The starting design was a 117-residue nanobody that had no reliably predicted position on its target, a tail assembly chaperone E/41/14-like protein from Actinomycetes. All structures and binding effects described here were computed, not measured in a laboratory.

Target sequence: MLTLKITGDNGFDDEVTAKPRHVLLFERVSGIPFSQLEDGISMANLYQLGHLVMKMTHPDVTPMKLSEFEETFDVLPVGGEQEPDPGHAGA

Starting nanobody: EVQLVESGGGLVQPGGSLTLSCAASGFTFSKRIMAWYRQAPGKKRELVAFINTGGFKGYMDSVKGRFTISRDNAKNSVYLQMNSLRAEDTAVYYCAAKLINDRAWSWGQGTLVTVSS

In silico complex, binder last:
Amino acid sequence: MLTLKITGDNGFDDEVTAKPRHVLLFERVSGIPFSQLEDGISMANLYQLGHLVMKMTHPDVTPMKLSEFEETFDVLPVGGEQEPDPGHAGA
Amino acid sequence: EVQLVESGGGLVQPGGSLTLSCAASGFTFSKRIMAWYRQAPGKKRELVAFINTGGFKGYMDSVKGRFTISRDNAKNSVYLQMNSLRAEDTAVYYCAAKLINDRAWSWGQGTLVTVSS
């Protein structure tokens, strides 16, 4: 459901999707049921979720410590429909 | 063409409230992630809040519980309700819009919020 654009100081630059098993892990680590984020997720929890997703999907480039991940990666929320070919125009 | 026009900024005392609005045109509004960013003088532009196409919301930690983002797809508009304002919230606030596959946000011209006694 939630897609994250994640960029790292090490050159990582891709989009990752939080799958149900990532959401379960997030709930257990954070103590916050994901359904109770009706008022929205904090940026700290967003980075925590991004870190968990990255550890599961890209373990070879992801710091094991959350604090190190927060210092060296940017996490941006993205969503919506997939577009054809990347934007290459002079815009 | 993409246009984002912010309004609702102004001068307010600490503890006060403001509602920012952003009117969007030139794109399919319901297919965009919408966000508010802010930038204080000499500071990096920072994400304040986002709302994705399904209505999932996120906030920077210092504003969570005080600010509420919402969208009205029928009006092509996104809002930021700002309560319990503090001097540290003083900044130019920018409306932003993005497709999942775009690398960059589209930006409005910004609206100034000043929180001062």

Numbering runs sequentially along each chain, with no antibody scheme applied. Residues belong to the nanobody unless marked as the target's.

## Variant 1: T53→S, G58→A, D102→Y and A104→D

Together, these four replacements were computed to be favorable and were carried forward. The nanobody now had a defined pose. In CDR2, S53 hydrogen-bonded to target E81, and the added methyl group of A58 met target M43. In CDR3, Y102 rested against target K5 and V78, while D104 found no lasting partner. The extra nonpolar surface may have helped, but no single replacement could be credited.

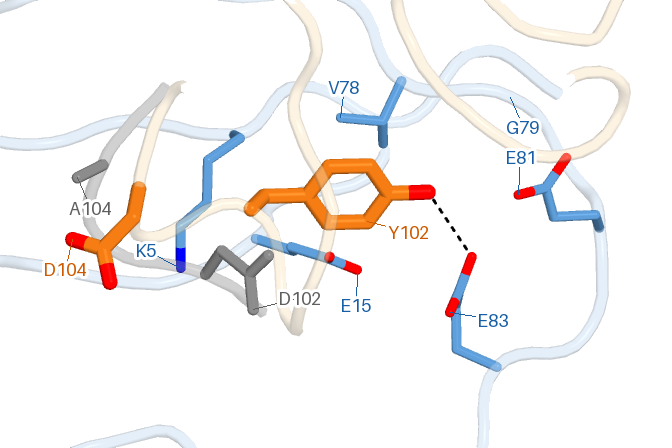
D102→Y and A104→D, with the old binder laid onto the new pose, old side chains gray, new ones orange, and target residues including K5, E15 and V78 blue. Only one of the repeated predictions is pictured each time, with dashes for its possible hydrogen bonds; the discussion ignores those that don't recur across predictions.

## Variant 2: K57→P

K57→P was computed to be strongly unfavorable. The backbone of this CDR2 residue had hydrogen-bonded to the backbone of target I41, and with proline no reliable pose remained. Proline lacks an amide hydrogen and restricts backbone geometry, so it probably disrupted that pairing.

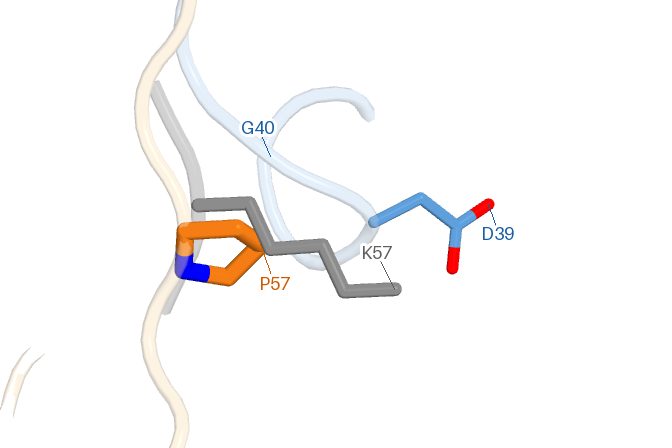
K57→P beside target D39 and G40.

## Variant 3: I33→R

In CDR1, I33→R was computed to be highly unfavorable. Isoleucine had lain against target L76, whereas the arginine variant could not be placed with confidence. A long, charged side chain was likely a poor match for this nonpolar spot.

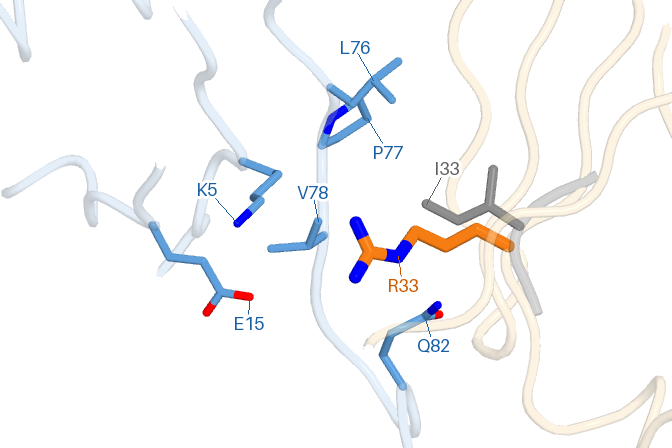
I33→R with nearby target residues, including L76, P77 and V78.

## Variant 4: I33→L

At the same position, I33→L was computed to be favorable and joined the best design so far. Leucine retained the contact with target L76 and also reached P77. The pose shifted, bringing F56 against target L46. Leucine is about as hydrophobic as isoleucine but branches farther from the backbone, which suggested that the gain came from shape.

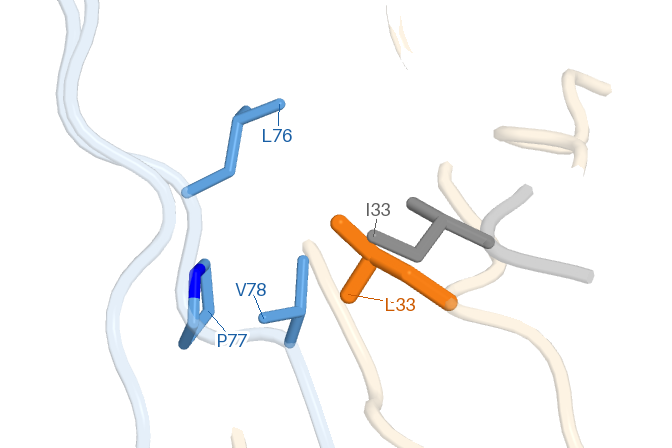
I33→L beside target L76, P77 and V78.

## Variant 5: R32→Y

The neighboring replacement R32→Y was computed to be unfavorable. Neither side chain touched the target consistently, but the pose moved. Although I100 gained target V78, L33 lost target P77 and F56 lost target L46. The cost therefore seemed indirect, through the loss of contacts that had arrived with L33.

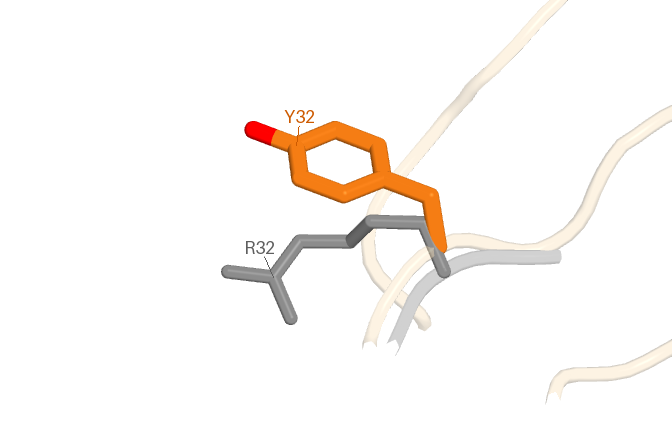
R32→Y with the old binder laid onto the new pose and no target residue close enough to draw.

## Variant 6: K31→R, L33→I, G55→S and Y102→E

This set was computed to be unfavorable. Position 33 exchanged target L76 and P77 for V78, glutamate at 102 gave up the tyrosine's contact with target V78, and N52 lost its hydrogen bond to the backbone of target P77. Positions 31 and 55 stayed out of regular contact. A new hydrogen bond from D61 to target S42 and packing of I100 against target V78 apparently did not compensate.

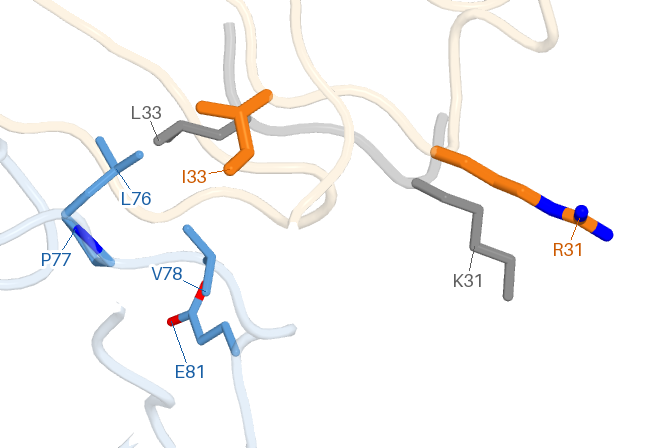
L33→I and K31→R with target L76, P77, V78 and E81.

## Variant 7: T28→I

T28→I was computed to be roughly neutral and was not retained. Threonine had no stable partner, while isoleucine touched target E83 and D85 and formed a backbone hydrogen bond to the latter. Those residues lie toward the target's C-terminus, where flexibility may make extra contacts worth little.

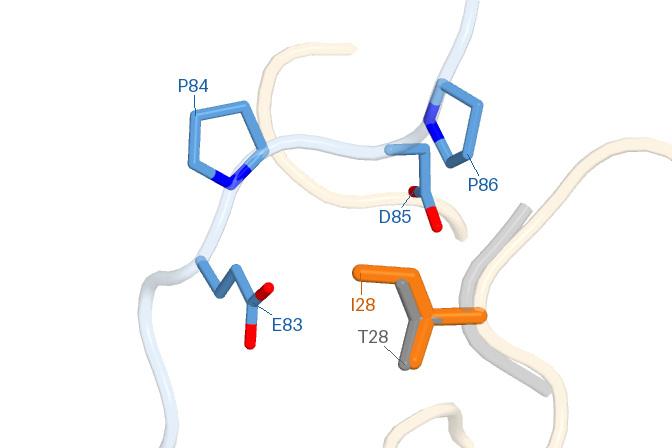
T28→I beside target E83, P84, D85 and P86.

## Variant 8: Y102→F

Removing a hydroxyl with Y102→F made little computed difference, so tyrosine stayed. Phenylalanine did not maintain the contact with target V78, which suggested that this contact contributed little in this design.

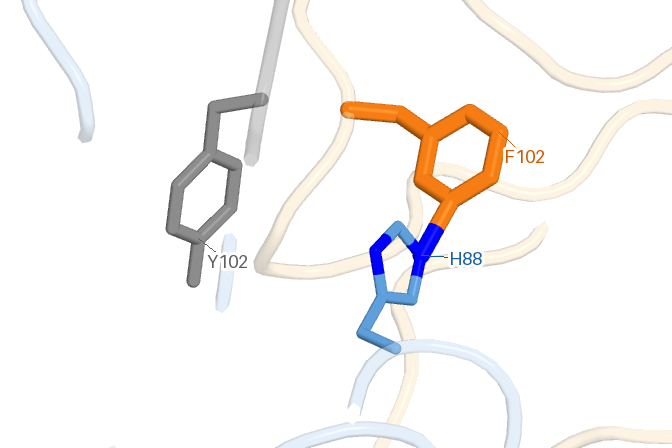
Y102→F near target H88, with the old binder laid onto the new pose.

## Variant 9: F27→W, T28→E and S53→D

The three replacements were computed to be unfavorable as a group. Positions 27 and 28 had no persistent contacts before or after, while the hydrogen bond from position 53 moved from the backbone of target G80 to that of G79. In the shifted pose, I100 gained target V78, but L33, F50 and F56 lost target P77, M43 and L46, respectively. That reduced nonpolar packing was a plausible cause.

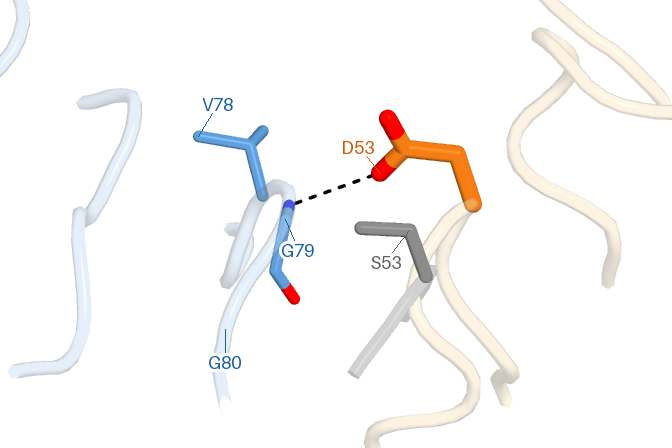
S53→D beside target V78, G79 and G80.

## Variant 10: F27→Y, F56→Y and Y59→R

This combination was computed to be strongly unfavorable, leaving no dependable pose. F27 had been outside the interface, but F56 had sat among target L2, L37, I41, L46 and P77. Y59 had covered target G40 while its backbone paired with target I41 and M43. Adding polarity at either CDR2 position could have been responsible.

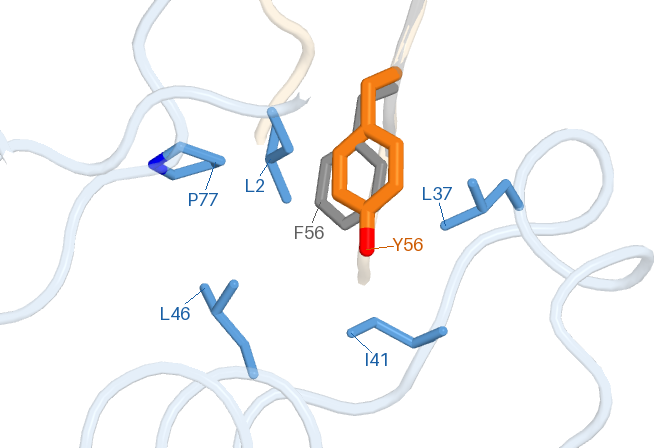
F56→Y laid onto the earlier design's pose, among target L2, L37, I41, L46 and P77.

## Variant 11: F50→A

F50→A was computed to be favorable and became part of the best design so far. The CDR2 phenylalanine had contacted target M43, L46, L76 and P77. Alanine held none of these, and F56 also lost target L46, so the contacts did not explain the gain. Possibly the ring had crowded the interface, since touching many residues need not mean fitting them well.

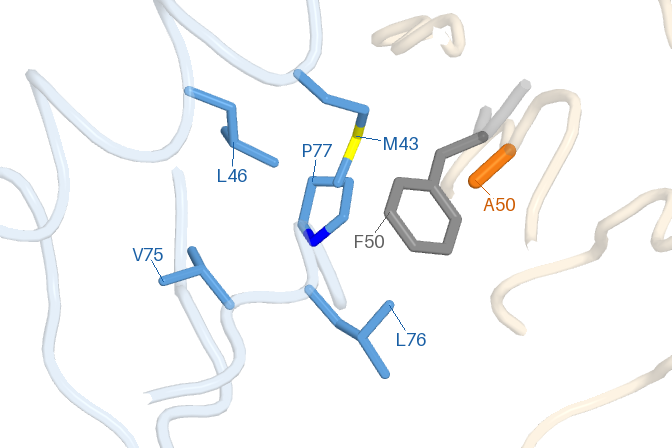
F50→A with target M43, L46, V75, L76 and P77.

## Variant 12: F56→Y, Y59→W and N101→Y

These replacements were computed to be very unfavorable, and the nanobody no longer settled into a clear pose. Beforehand, F56 had met target L2, I41 and P77, Y59 had engaged target G40, I41 and M43, and N101 had lacked a regular partner. The two CDR2 changes were thus the likelier causes, although their effects could not be separated here.

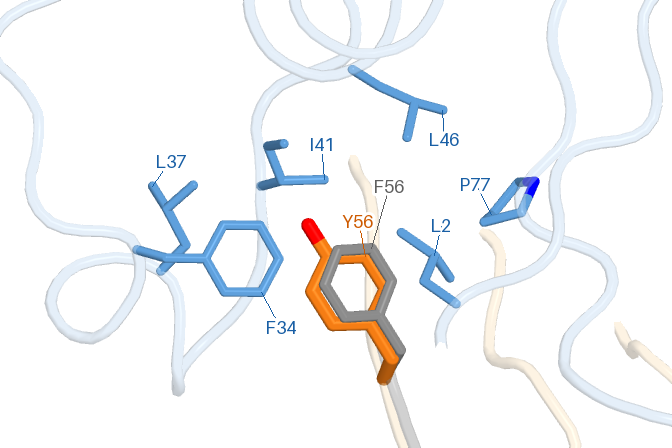
F56→Y laid onto the earlier design's pose, with target residues including L2, F34, I41 and P77.

## Variant 13: G26→N

The computed effect of G26→N was about neutral, and glycine was kept. Neither residue engaged the target from this CDR1 position. A salt bridge appeared between R103 and target D13 without evident benefit, perhaps because exposed charges already interact well with water.

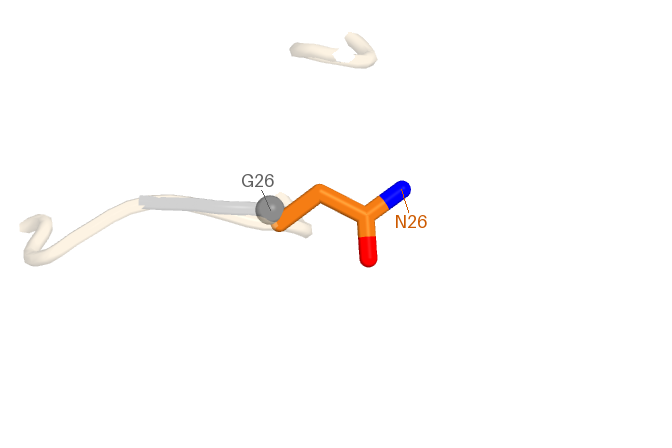
G26→N with the old binder laid onto the new pose and no target residue within drawing range.

## Variant 14: T28→I, G55→N and L99→D

This set, with one replacement in each CDR, was computed to be favorable, and all three were carried forward. None of the positions touched the target steadily before or after, so contacts offered no explanation. T28→I alone had been neutral in an earlier background, which hinted at a role for the other two or for the combination.

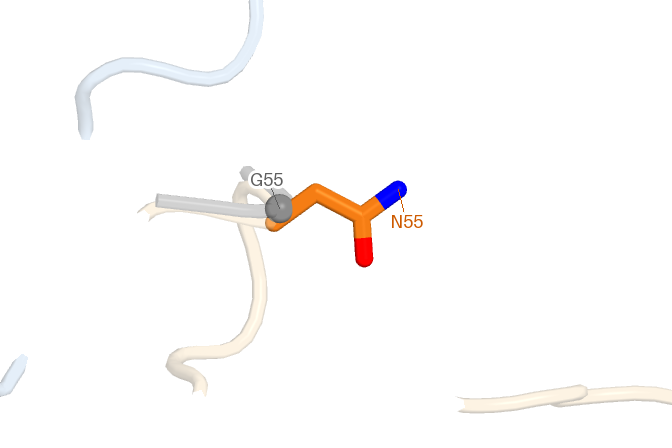
G55→N, with no target residue near enough to show.

## Variant 15: G54→L

G54→L was computed to be unfavorable. The glycine's backbone had hydrogen-bonded to that of target Q82. Leucine instead leaned on target G79, and N52 lost its hydrogen bond to that residue's backbone. Glycine's small size and conformational freedom probably let this part of CDR2 make both bonds.

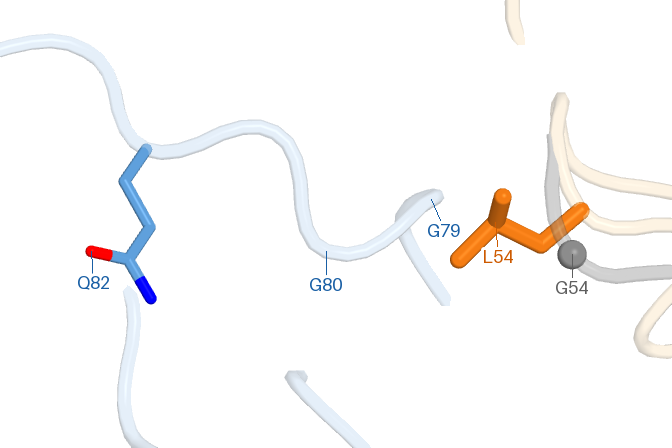
G54→L beside target G79, G80 and Q82.

## Variant 16: Y59→W

On its own, Y59→W was computed to be strongly unfavorable. Tryptophan preserved the backbone bonds to target I41 and M43 and extended its packing from target G40 to I41 and S42. F56 gained target G40 and A58 gained target P77, but framework residue K64 lost target I41 and S42. The larger ring may have displaced K64, though that exchange did not clearly account for so large a penalty.

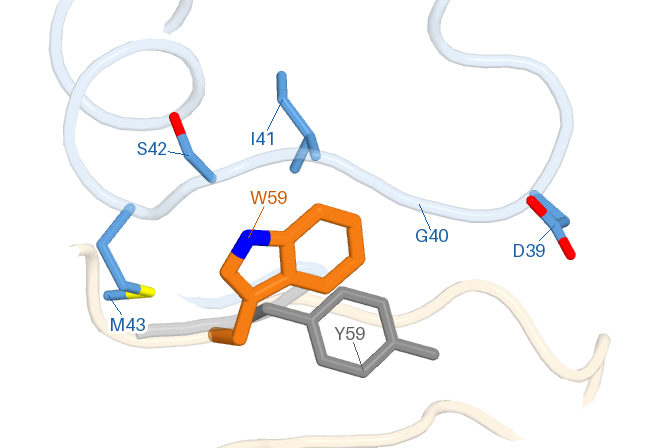
Y59→W along target D39, G40, I41, S42 and M43.

## Variant 17: S53→R

The CDR2 replacement S53→R was computed to be unfavorable. Serine had only grazed target G79 and Q82, and arginine made no lasting contact. Little direct interaction was lost, so the bulkier, charged residue may instead have suited the loop less well.

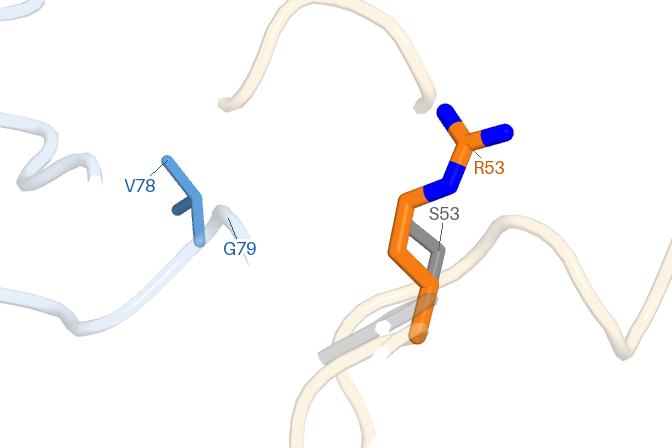
S53→R near target V78 and G79.

## Variant 18: L33→I, Y102→S and W105→A

Combined, these changes were computed to be highly unfavorable. Position 33 kept target V78 but lost L76 and P77. In CDR3, position 102 lost target K5, E15 and V78, and position 105 lost target L76. A58 gained target M43 and I100 gained target V78, but the thinner cover over the target's L76–V78 strand probably outweighed both.

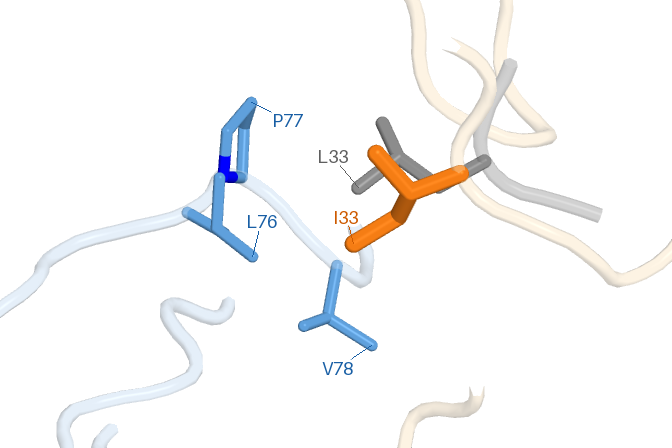
L33→I beside target L76, P77 and V78.

## Variant 19: A58→F

A58→F was computed to be strongly unfavorable. Alanine had lightly brushed target I41, M43, L46 and P77, and phenylalanine left no trustworthy pose. Although those neighbors are nonpolar, there was probably too little room for a ring between K57 and Y59, whose backbones paired with the target.

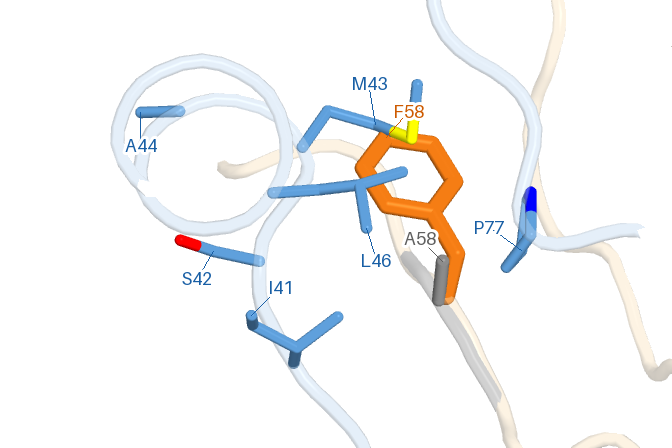
A58→F laid onto the earlier design's pose, with target residues including I41, M43, L46 and P77.

## The best design and what the predictions favored

Variant 14 was the best design overall. It carried T28→I, I33→L, F50→A, T53→S, G55→N, G58→A, L99→D, D102→Y and A104→D. It was computed to be far more favorable than the start, with moderate confidence in the modelled interface.

Final nanobody: EVQLVESGGGLVQPGGSLTLSCAASGFIFSKRLMAWYRQAPGKKRELVAAINSGNFKAYMDSVKGRFTISRDNAKNSVYLQMNSLRAEDTAVYYCAAKDINYRDWSWGQGTLVTVSS

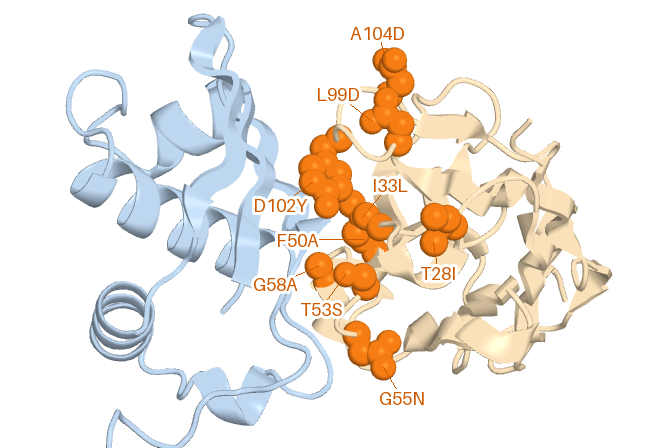
The final complex, with the target pale blue, the binder pale orange and side chains that differ from the start as orange spheres.

CDR2 carried much of the predicted interface. The backbones of K57 and Y59 paired with target I41, and Y59 also with M43. N52 hydrogen-bonded to the backbone of target P77, G79 and G80, and G54 to that of target Q82. F56 nestled among target L2, F34, I41 and P77. L33, K98, Y102 and W105 covered the target's L76–V78 strand, while framework residues L47, D61 and K64 met the target's I41–A44 stretch.

For this target, the predictions favored preserving that backbone pairing and surrounding it with well-fitted nonpolar side chains: leucine at 33, phenylalanine at 56 and tyrosine at 59, although position 56 was only changed alongside others. They favored small residues nearby, namely alanine at 50 and 58, serine at 53 and glycine at 54. Support for aromatics at 102 and 105 came mainly from combined changes. The replacements to avoid were proline at 57, arginine at 33 or 53, and added bulk at 54, 58 or 59. Extra contacts alone were a poor guide to predicted binding.